# Editing a helical minibinder against a RimI-like acetylase

A histidine on a target helix marked this site, with arginines nearby and a run of strands and loops alongside. The target was the ribosomal protein S18 acetylase RimI-like enzyme from Enterovirga, possibly just one domain of it, and the binder was a 93-residue miniprotein. All structures and binding changes described here came from computer prediction, with none measured at the bench.

Target sequence: MDTRVTAIPIRAAEPADIDALLRIEEAVFPGDRLTRRNFRHAVRSPSLLALVAGTPGDVRGYVFVETRRGSRAARLSSLAVAPDAGRAGLGRRLVLAAEQGARDRGCDLIRLEVRADNAGAIALYERAGYRRAGAEADYYDDGETALRFEKTLPADAVADTR

Starting binder: MDEERERLSEEQFREVAEQLAEMQEIRERGEDDEEYDAAFDRAYDFLLSQPELSEELFEAIRELLENARDEGIITRSDYRWLMRAARFSYEDQ

Predicted structure:
């Protein structure tokens, strides 16, 4: 028997989740928080896949993936995990769900930018199989460097009787 | 041919500037977050849907959004959100 914890569900975000998402923002980021407006847009937009980890009333994290009609590249644009959840495993589960969502939308590549001073996120993406694809100095408005990462998303193996 | 590309770029830039001006006007009237949110959504969708952004146009849009952030028309978070849409369109071609 594998040691197993009850998995926190990952599901599409709904309007009722927005208050919990705002609480995660307030707990995780001292500034530069996503706003209620940003979350409403993410839940409503056909170009965004917004996923949450948790149940109504107990949301522990989220991830947003942007796609464009006619593009095979997706962009992981936001990721946050509540500090009391603090588990690297939940962040990885959200990234994997984002990758599957991108594949479901026909993407075969997922890209992201991350601040060079965000060691935790960098380690998360590296462990999830992302590769450095570049860096751009003075990318953020405070002058911080963006590290660029990407991962090729092979098509899902089709379950068949062969 | 250069004239047509320059004209298209000017139209794209003007549209973003007009959307930011609309957002500012709504904020100055106060009270209706939904009207502001709709204007924000339009700006985001416009930026994400551009089939082509020249390097010059992308940099001009970046400066326009930076100024809007610095003047308080949009928050830093809104700035990043809009910039991601613009960059996605710029790099996806």
């Amino acid at each position: 028997m594998d040691t197993r914890v009850t998995a926190i569900p990952i599901r599409a975000a709904e309007p009722a989740d927005i208050d919990a998402l705002l609480r995660i923002e307030e707990a995780v980021f001292p500034g530069d928080r996503l706003t209620r407006r940003n979350f409403r847009h993410a839940v409503r937009s056909p170009s965004l896949l917004a996923l949450v980890a948790g149940t109504p009333g107990d949301v522990r994290g989220y991830v947003f993936v942007e796609t464009r009609r006619g593009s095979r590249a997706a962009r992981l644009s936001s990721l946050a995990v509540a500090p009391d959840a603090g588990r690297a495993g939940l962040g990885r589960r959200l990234v994997l769900a984002a990758e599957q969502g991108a594949r479901d939308r026909g993407c075969d590549l997922i890209r992201l930018e991350v601040r060079a001073d965000n060691a935790g996120a960098i380690a998360l993406y590296e462990r999830a199989g992302y590769r450095r694809a570049g860096a751009e100095a003075d990318y953020y408005d405070d002058g911080e460097t963006a590290l660029r990462f990407e991962k090729t998303l092979p098509a899902d193996a089709v379950a068949d009787t062969r | 041919m250069d004239e047509e590309r320059e004209r298209l770029s000017e139209e794209q830039f003007r549209e973003v500037a007009e959307q930011l001006a609309e957002m500012q006007e709504i904020r100055e009237r106060g009270e209706d977050d939904e009207e502001y949110d709709a204007a924000f959504d339009r700006a985001y969708d416009f930026l994400l849907s551009q089939p082509e952004l020249s390097e010059e146009l992308f940099e001009a849009i970046r400066e326009l959004l930076e100024n809007a952030r610095d003047e308080g028309i949009i928050t830093r978070s809104d700035y990043r959100w809009l910039m991601r849409a613009a960059r996605f369109s710029y790099e996806d071609q």

The binder met the target through its second and fourth helices, both of which touched that histidine, His41. Each round edited the current lead, the best design up to then, and was compared with it.

## Round 1: D45N

D45N, in the binder's second helix, left the modelled interaction about the same and was not kept. Asp45 had only grazed target His41, and asparagine only grazed target Ser47. With so little contact, the negative charge apparently mattered little.

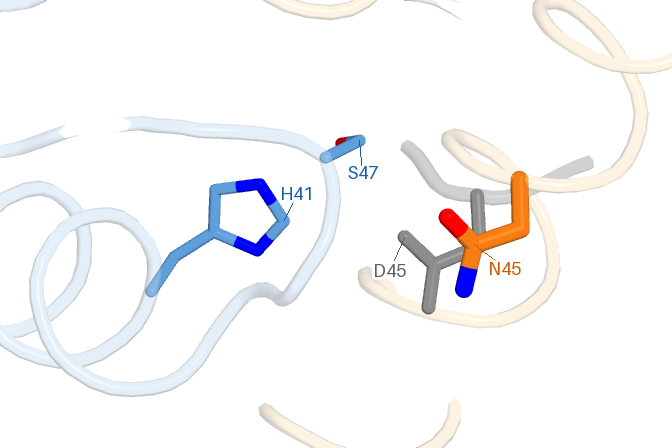
D45N beside target His41 and Ser47, with the old side chain gray, the new one orange and target residues blue. Dashes in these pictures mark polar contacts in a single prediction; the text counts only contacts that most of the models share.

## Round 2: F88Y

With F88Y, in the fourth helix, the design scored level with the current lead, so phenylalanine stayed. Both rings lay against target Glu66, Thr67, Arg68 and Arg75. Tyrosine added hydrogen bonds to the backbone of target Glu66 and Ala73 for no net gain, perhaps because they only replaced bonds to water.

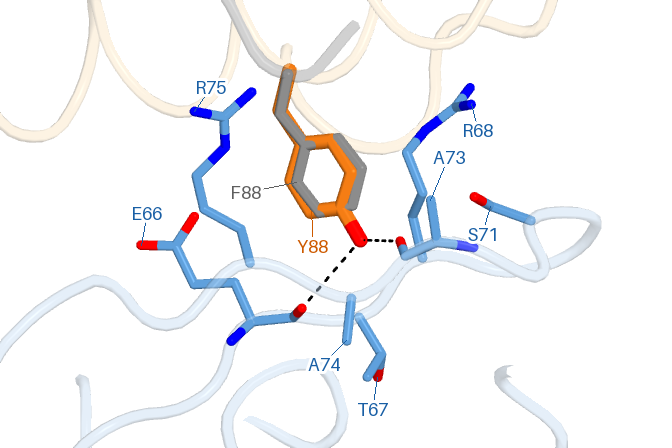
F88Y among target Glu66, Thr67, Arg68, Ala73 and Arg75.

## Round 3: D41W, Q50Y and R87L

Together, D41W, Q50Y and R87L made the modelled interaction far weaker and were discarded. In the second helix, Asp41 had hydrogen-bonded to target His41 and formed a salt bridge with target Arg44. Gln50, in a loop, had brushed target Arg68, while Arg87, in the fourth helix, had packed against and hydrogen-bonded to target Tyr139. Losing these polar side chains may have been costly, but the variant could not be placed reliably on the target, and no single edit could be blamed.

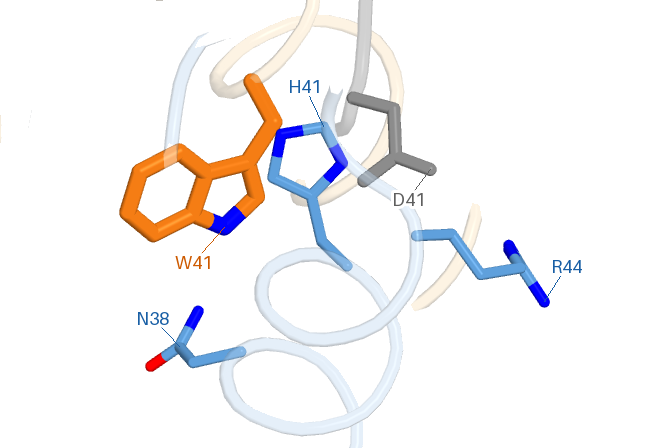
D41W near target Asn38, His41 and Arg44.

## Round 4: F88L

F88L was expected to hurt binding and was dropped. Where the binder's phenylalanine had covered target Glu66, Thr67, Arg68 and Arg75, leucine hardly reached Glu66 and Arg68. Binder Asp92 also stopped packing against target Arg68. A flat ring probably suited the long side chains of this patch better than a shorter, branched group.

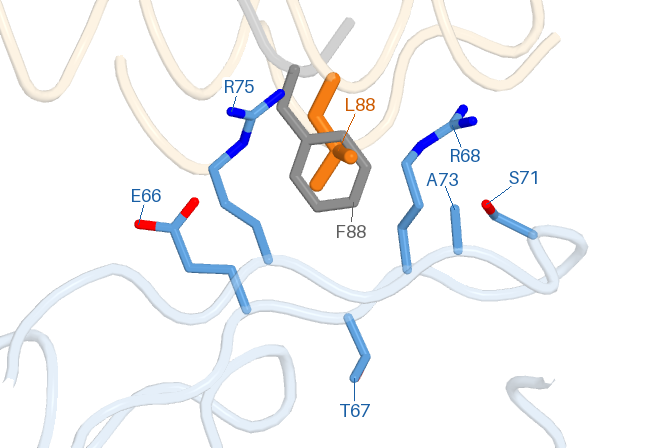
F88L facing target Glu66, Thr67, Arg68 and Arg75.

## Round 5: L48I

The modelled interaction grew stronger with L48I, in the second helix, and this design became the current lead. The binder's leucine had packed against target Arg68 and hydrogen-bonded to it through the backbone. Isoleucine packed against both Arg68 and Ser47 of the target, and binder Trp81 gained contact with target Leu48. Branching closer to the backbone may have fitted this surface more snugly.

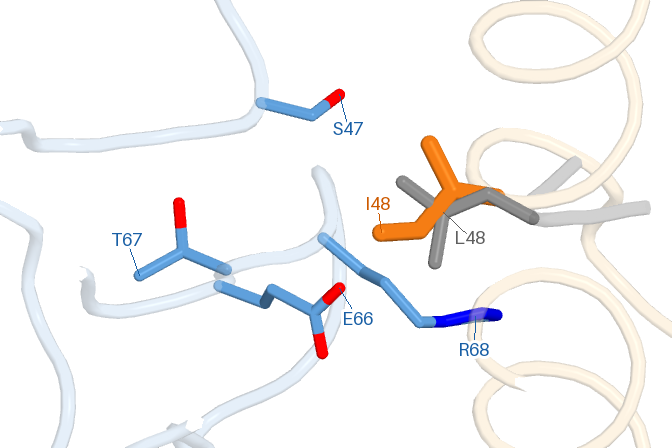
L48I beside target Ser47, Glu66 and Arg68.

## Round 6: Y44L

Y44L, also in the second helix, scored far below the current lead and was rejected. Tyr44 had packed against target His41 and Leu48 while hydrogen-bonding to target Glu66. Leucine retained only the His41 contact, and binder Trp81 lost its hydrogen bond to that histidine. Tyrosine's reach and hydroxyl seemed to link the target's helix and strands, although this edit could not separate the two features.

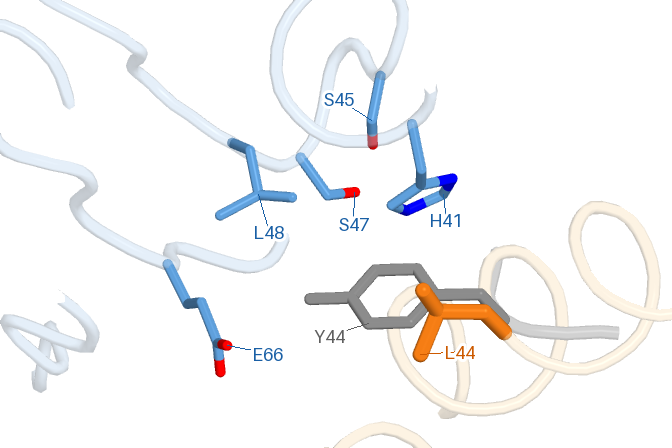
Y44L among target His41, Leu48 and Glu66.

## Round 7: R76K

R76K, in the fourth helix, was expected neither to help nor to hurt, and arginine remained. Arg76 had packed against target Asp141 and formed a salt bridge with it, whereas lysine made only glancing contact. That charge pair apparently contributed little.

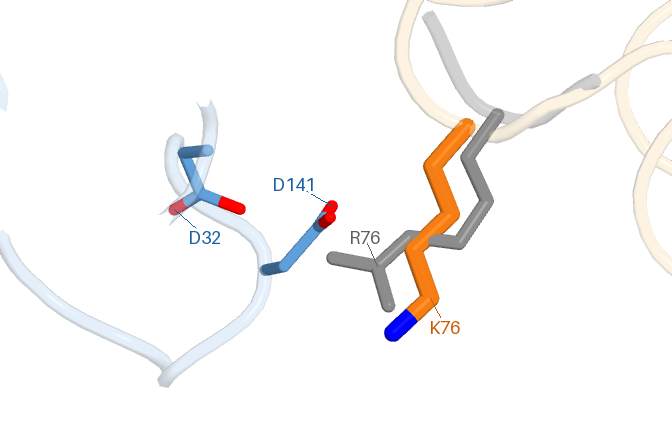
R76K near target Asp32 and Asp141.

## Round 8: D32E, W81N and F88H

The combination of D32E, W81N and F88H was expected to hurt binding greatly and was set aside. Binder position 32, in a loop, had no lasting target contact either way. In the fourth helix, Trp81 had packed against target Leu34, Asn38, Ala42, Leu48 and Phe64 and hydrogen-bonded to His41; asparagine merely skimmed Leu34 and Asn38. His88 kept part of phenylalanine's packing and bonded to the backbone of target Ala73. Emptying the largely hydrophobic pocket around binder position 81 was a plausible cause, though not an isolated one.

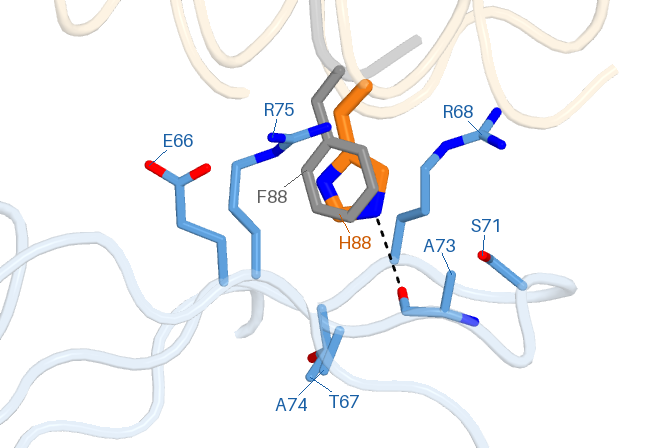
F88H against target Glu66, Thr67, Arg68 and Ala73.

## Round 9: W81R

W81R left the modelled interaction much weaker, so tryptophan stayed. Of the indole's contacts, arginine preserved only packing against target Asn38. Binder Phe40 and Ile48 also lost their packing against target Arg37 and Arg68, respectively. A flexible, charged chain was probably a poor match for a pocket lined with leucines and phenylalanine.

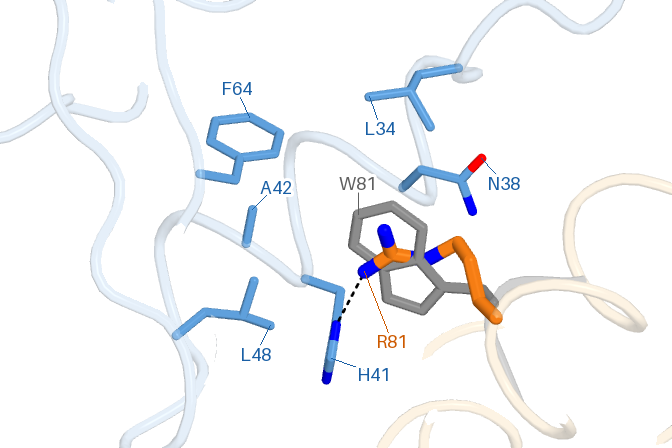
W81R amid target Leu34, Asn38, His41, Ala42, Leu48 and Phe64.

## Round 10: R84N

The design carrying R84N, in the fourth helix, scored below the current lead and was not adopted. Arg84 had rested against target Glu66 and Ser77. Asparagine instead packed against target Arg75 and hydrogen-bonded to target Tyr139, while binder Trp81 lost its His41 hydrogen bond and Ala42 packing. The cost may have come from that disturbance next door.

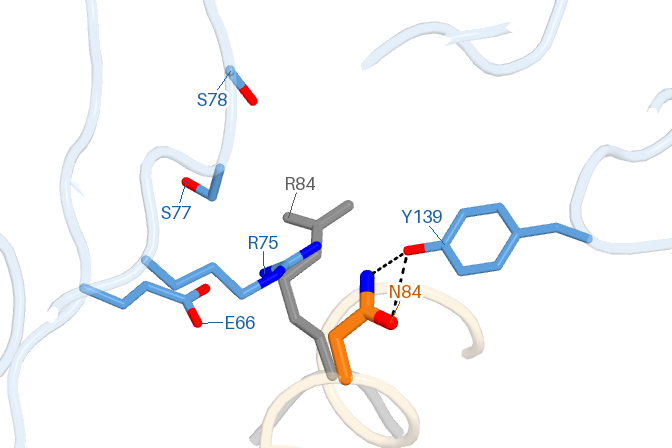
R84N among target Glu66, Arg75, Ser77 and Tyr139.

## Round 11: R84G

R84G made no appreciable difference to the modelled interaction and was not carried forward. Glycine gave up the packing against target Glu66 and Ser77 and scarcely touched target Arg75. Since the side chain could go entirely, asparagine's penalty probably arose from what it introduced.

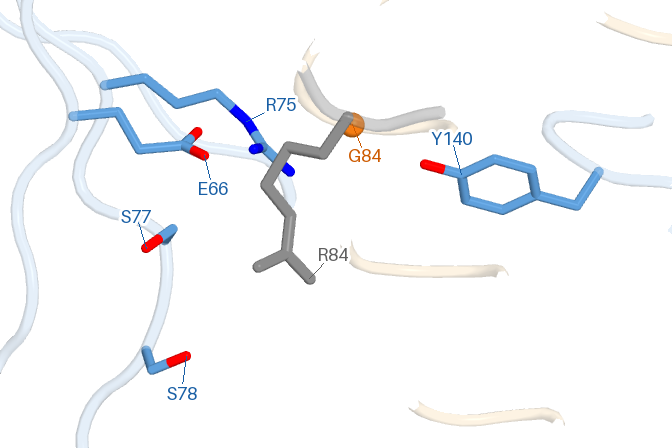
R84G near target Glu66, Arg75 and Ser77.

## Round 12: W81Y

W81Y was expected to help binding and gave a new current lead. Tyrosine gave up tryptophan's packing against target Ala42, Leu48 and Phe64, but packed against Leu34, Asn38 and His41. It kept a hydrogen bond to His41 and added others to the target backbone at Asn38 and Ala42. An aromatic ring with a polar anchor on the target helix seemed to outweigh broader hydrophobic coverage.

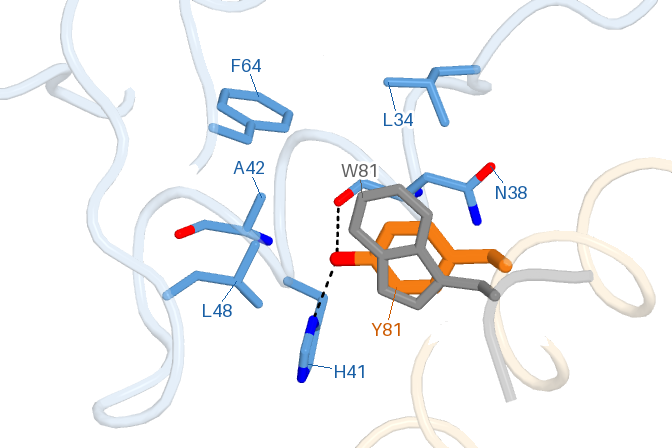
W81Y with target Leu34, Asn38, His41, Ala42, Leu48 and Phe64.

## Round 13: Y81F, A85L and E91Q

Y81F, A85L and E91Q, all in the fourth helix, together scored far below the current lead and were abandoned. Phe81 still packed against target Leu34 and Asn38 but had none of tyrosine's hydrogen bonds. Leu85 just reached target Glu66, where alanine had made no consistent contact. Gln91 lost glutamate's salt bridge to target Arg148 and its backbone hydrogen bond to target Arg111, though it also removed a negative charge near target Glu113 and Glu136. The result fitted a role for the tyrosine hydroxyl without proving one.

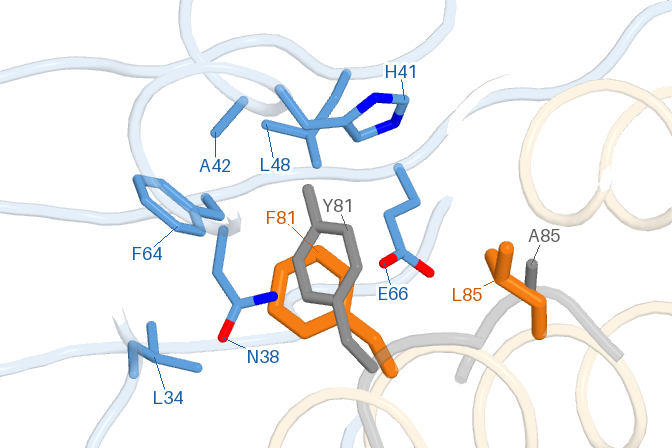
Y81F and A85L near target Leu34, Asn38, His41 and Glu66.

## Round 14: F88L

On the Ile48 and Tyr81 background, F88L made the modelled interaction far weaker and was rejected. Leucine packed against target Glu66 and Arg68 but lost the ring's contacts with Thr67, Ala74 and Arg75. The penalty exceeded that in round 4, strengthening the case for a broad aromatic face here.

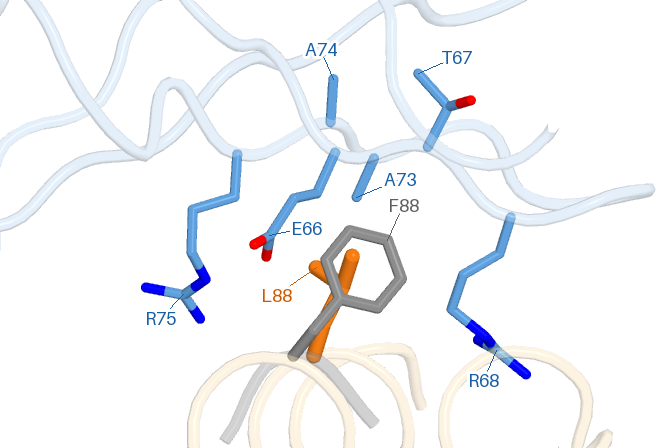
F88L beside target Glu66, Thr67, Arg68, Ala74 and Arg75.

## Round 15: R84K

R84K scored on a par with the current lead, which kept its arginine. Arg84 had by then formed a hydrogen bond to target Ser78. Lysine preserved it and added another to the backbone of target Ser77. As with glycine, changing these contacts had little predicted effect.

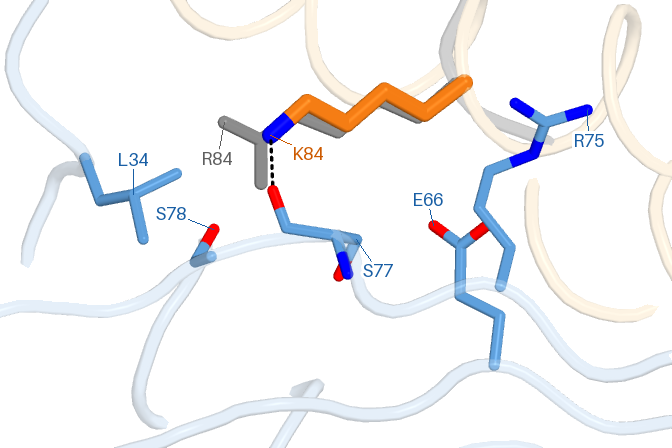
R84K beside target Ser77 and Ser78.

## Round 16: Y81H, R87K and F88D

The modelled interaction became much weaker with Y81H, R87K and F88D, and none was retained. These fourth-helix edits altered Tyr81's fit against target Asn38 and His41, Arg87's packing on target Tyr139, and Phe88's broad contact around target Glu66. No dependable binding arrangement emerged, so the new contacts were unknown. Replacing a ring with a carboxylate near Glu66 was one plausible liability.

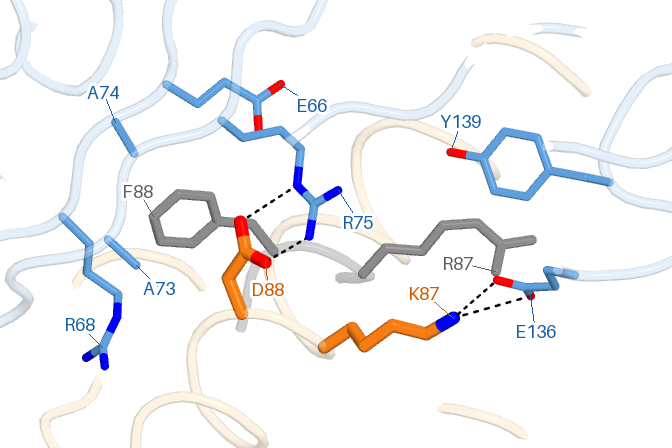
F88D and R87K near target Glu66, Arg68, Arg75 and Tyr139.

## Round 17: Y36F, R76K and S77A

With Y36F, R76K and S77A, the design scored above the current lead and replaced it. In the second helix, Phe36 packed against target Arg37 as tyrosine had. In the fourth, Lys76 traded arginine's salt bridge with target Asp141 for packing. Ala77 lost serine's hydrogen bond to the backbone of target Arg33 and lightly touched target Arg33, Thr35 and Asn38. The contacts did not explain the gain. R76K alone had been neutral on an earlier lead, and the other two were never tried separately.

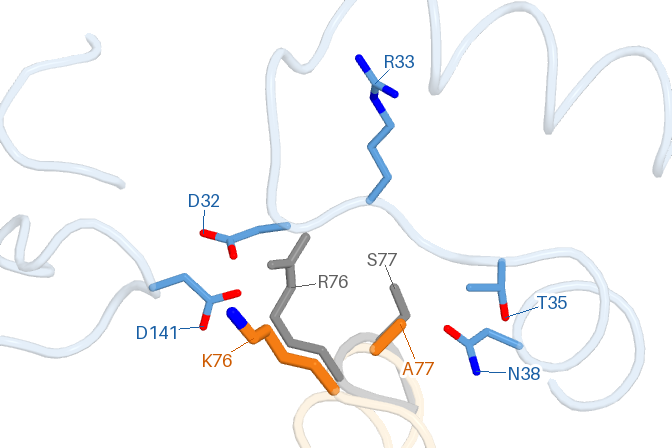
S77A and R76K near target Asp32, Arg33, Thr35, Asn38 and Asp141.

## The resulting design

The best design overall came from round 17 and carried Y36F, L48I, R76K, S77A and W81Y. It scored far above the starting binder, with a confidently predicted interface.

Final binder: MDEERERLSEEQFREVAEQLAEMQEIRERGEDDEEFDAAFDRAYDFLISQPELSEELFEAIRELLENARDEGIITKADYRYLMRAARFSYEDQ

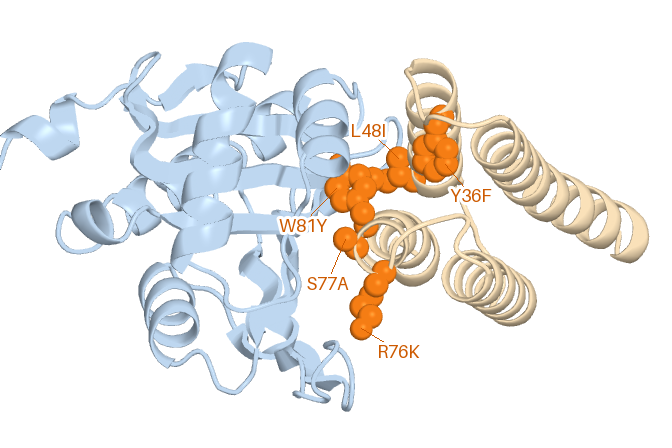
The final complex, with the target pale blue, the binder pale orange and side chains that differ from the start as orange spheres.

## What this target wants from a binder

The predictions favored three aromatic anchors on the binder. Position 81 did best with tyrosine, hydrogen-bonded to the target helix around Asn38 and His41. Position 44 favored tyrosine spanning target His41, Leu48 and Glu66. Position 88 accepted phenylalanine or tyrosine across target Glu66, Thr67, Arg68 and Arg75. Beside these, isoleucine was preferred to leucine at binder position 48.

Charge pairs surrounded the anchors: binder Asp37 and Asp78 with target Arg37, binder Arg80 with target Asp32 and Asp141, binder Glu91 with target Arg148, and binder Asp92 with target Arg68 and Arg111. None was tested alone. Binder positions 45, 76 and 84 tolerated asparagine, lysine, and glycine or lysine, respectively, and extra hydrogen bonds did not reliably help.

The edits to avoid, by these predictions, were leucine at binder position 44 or 88, arginine at 81 and asparagine at 84. Every combination that replaced an anchor with a smaller polar residue was also expected to hurt greatly.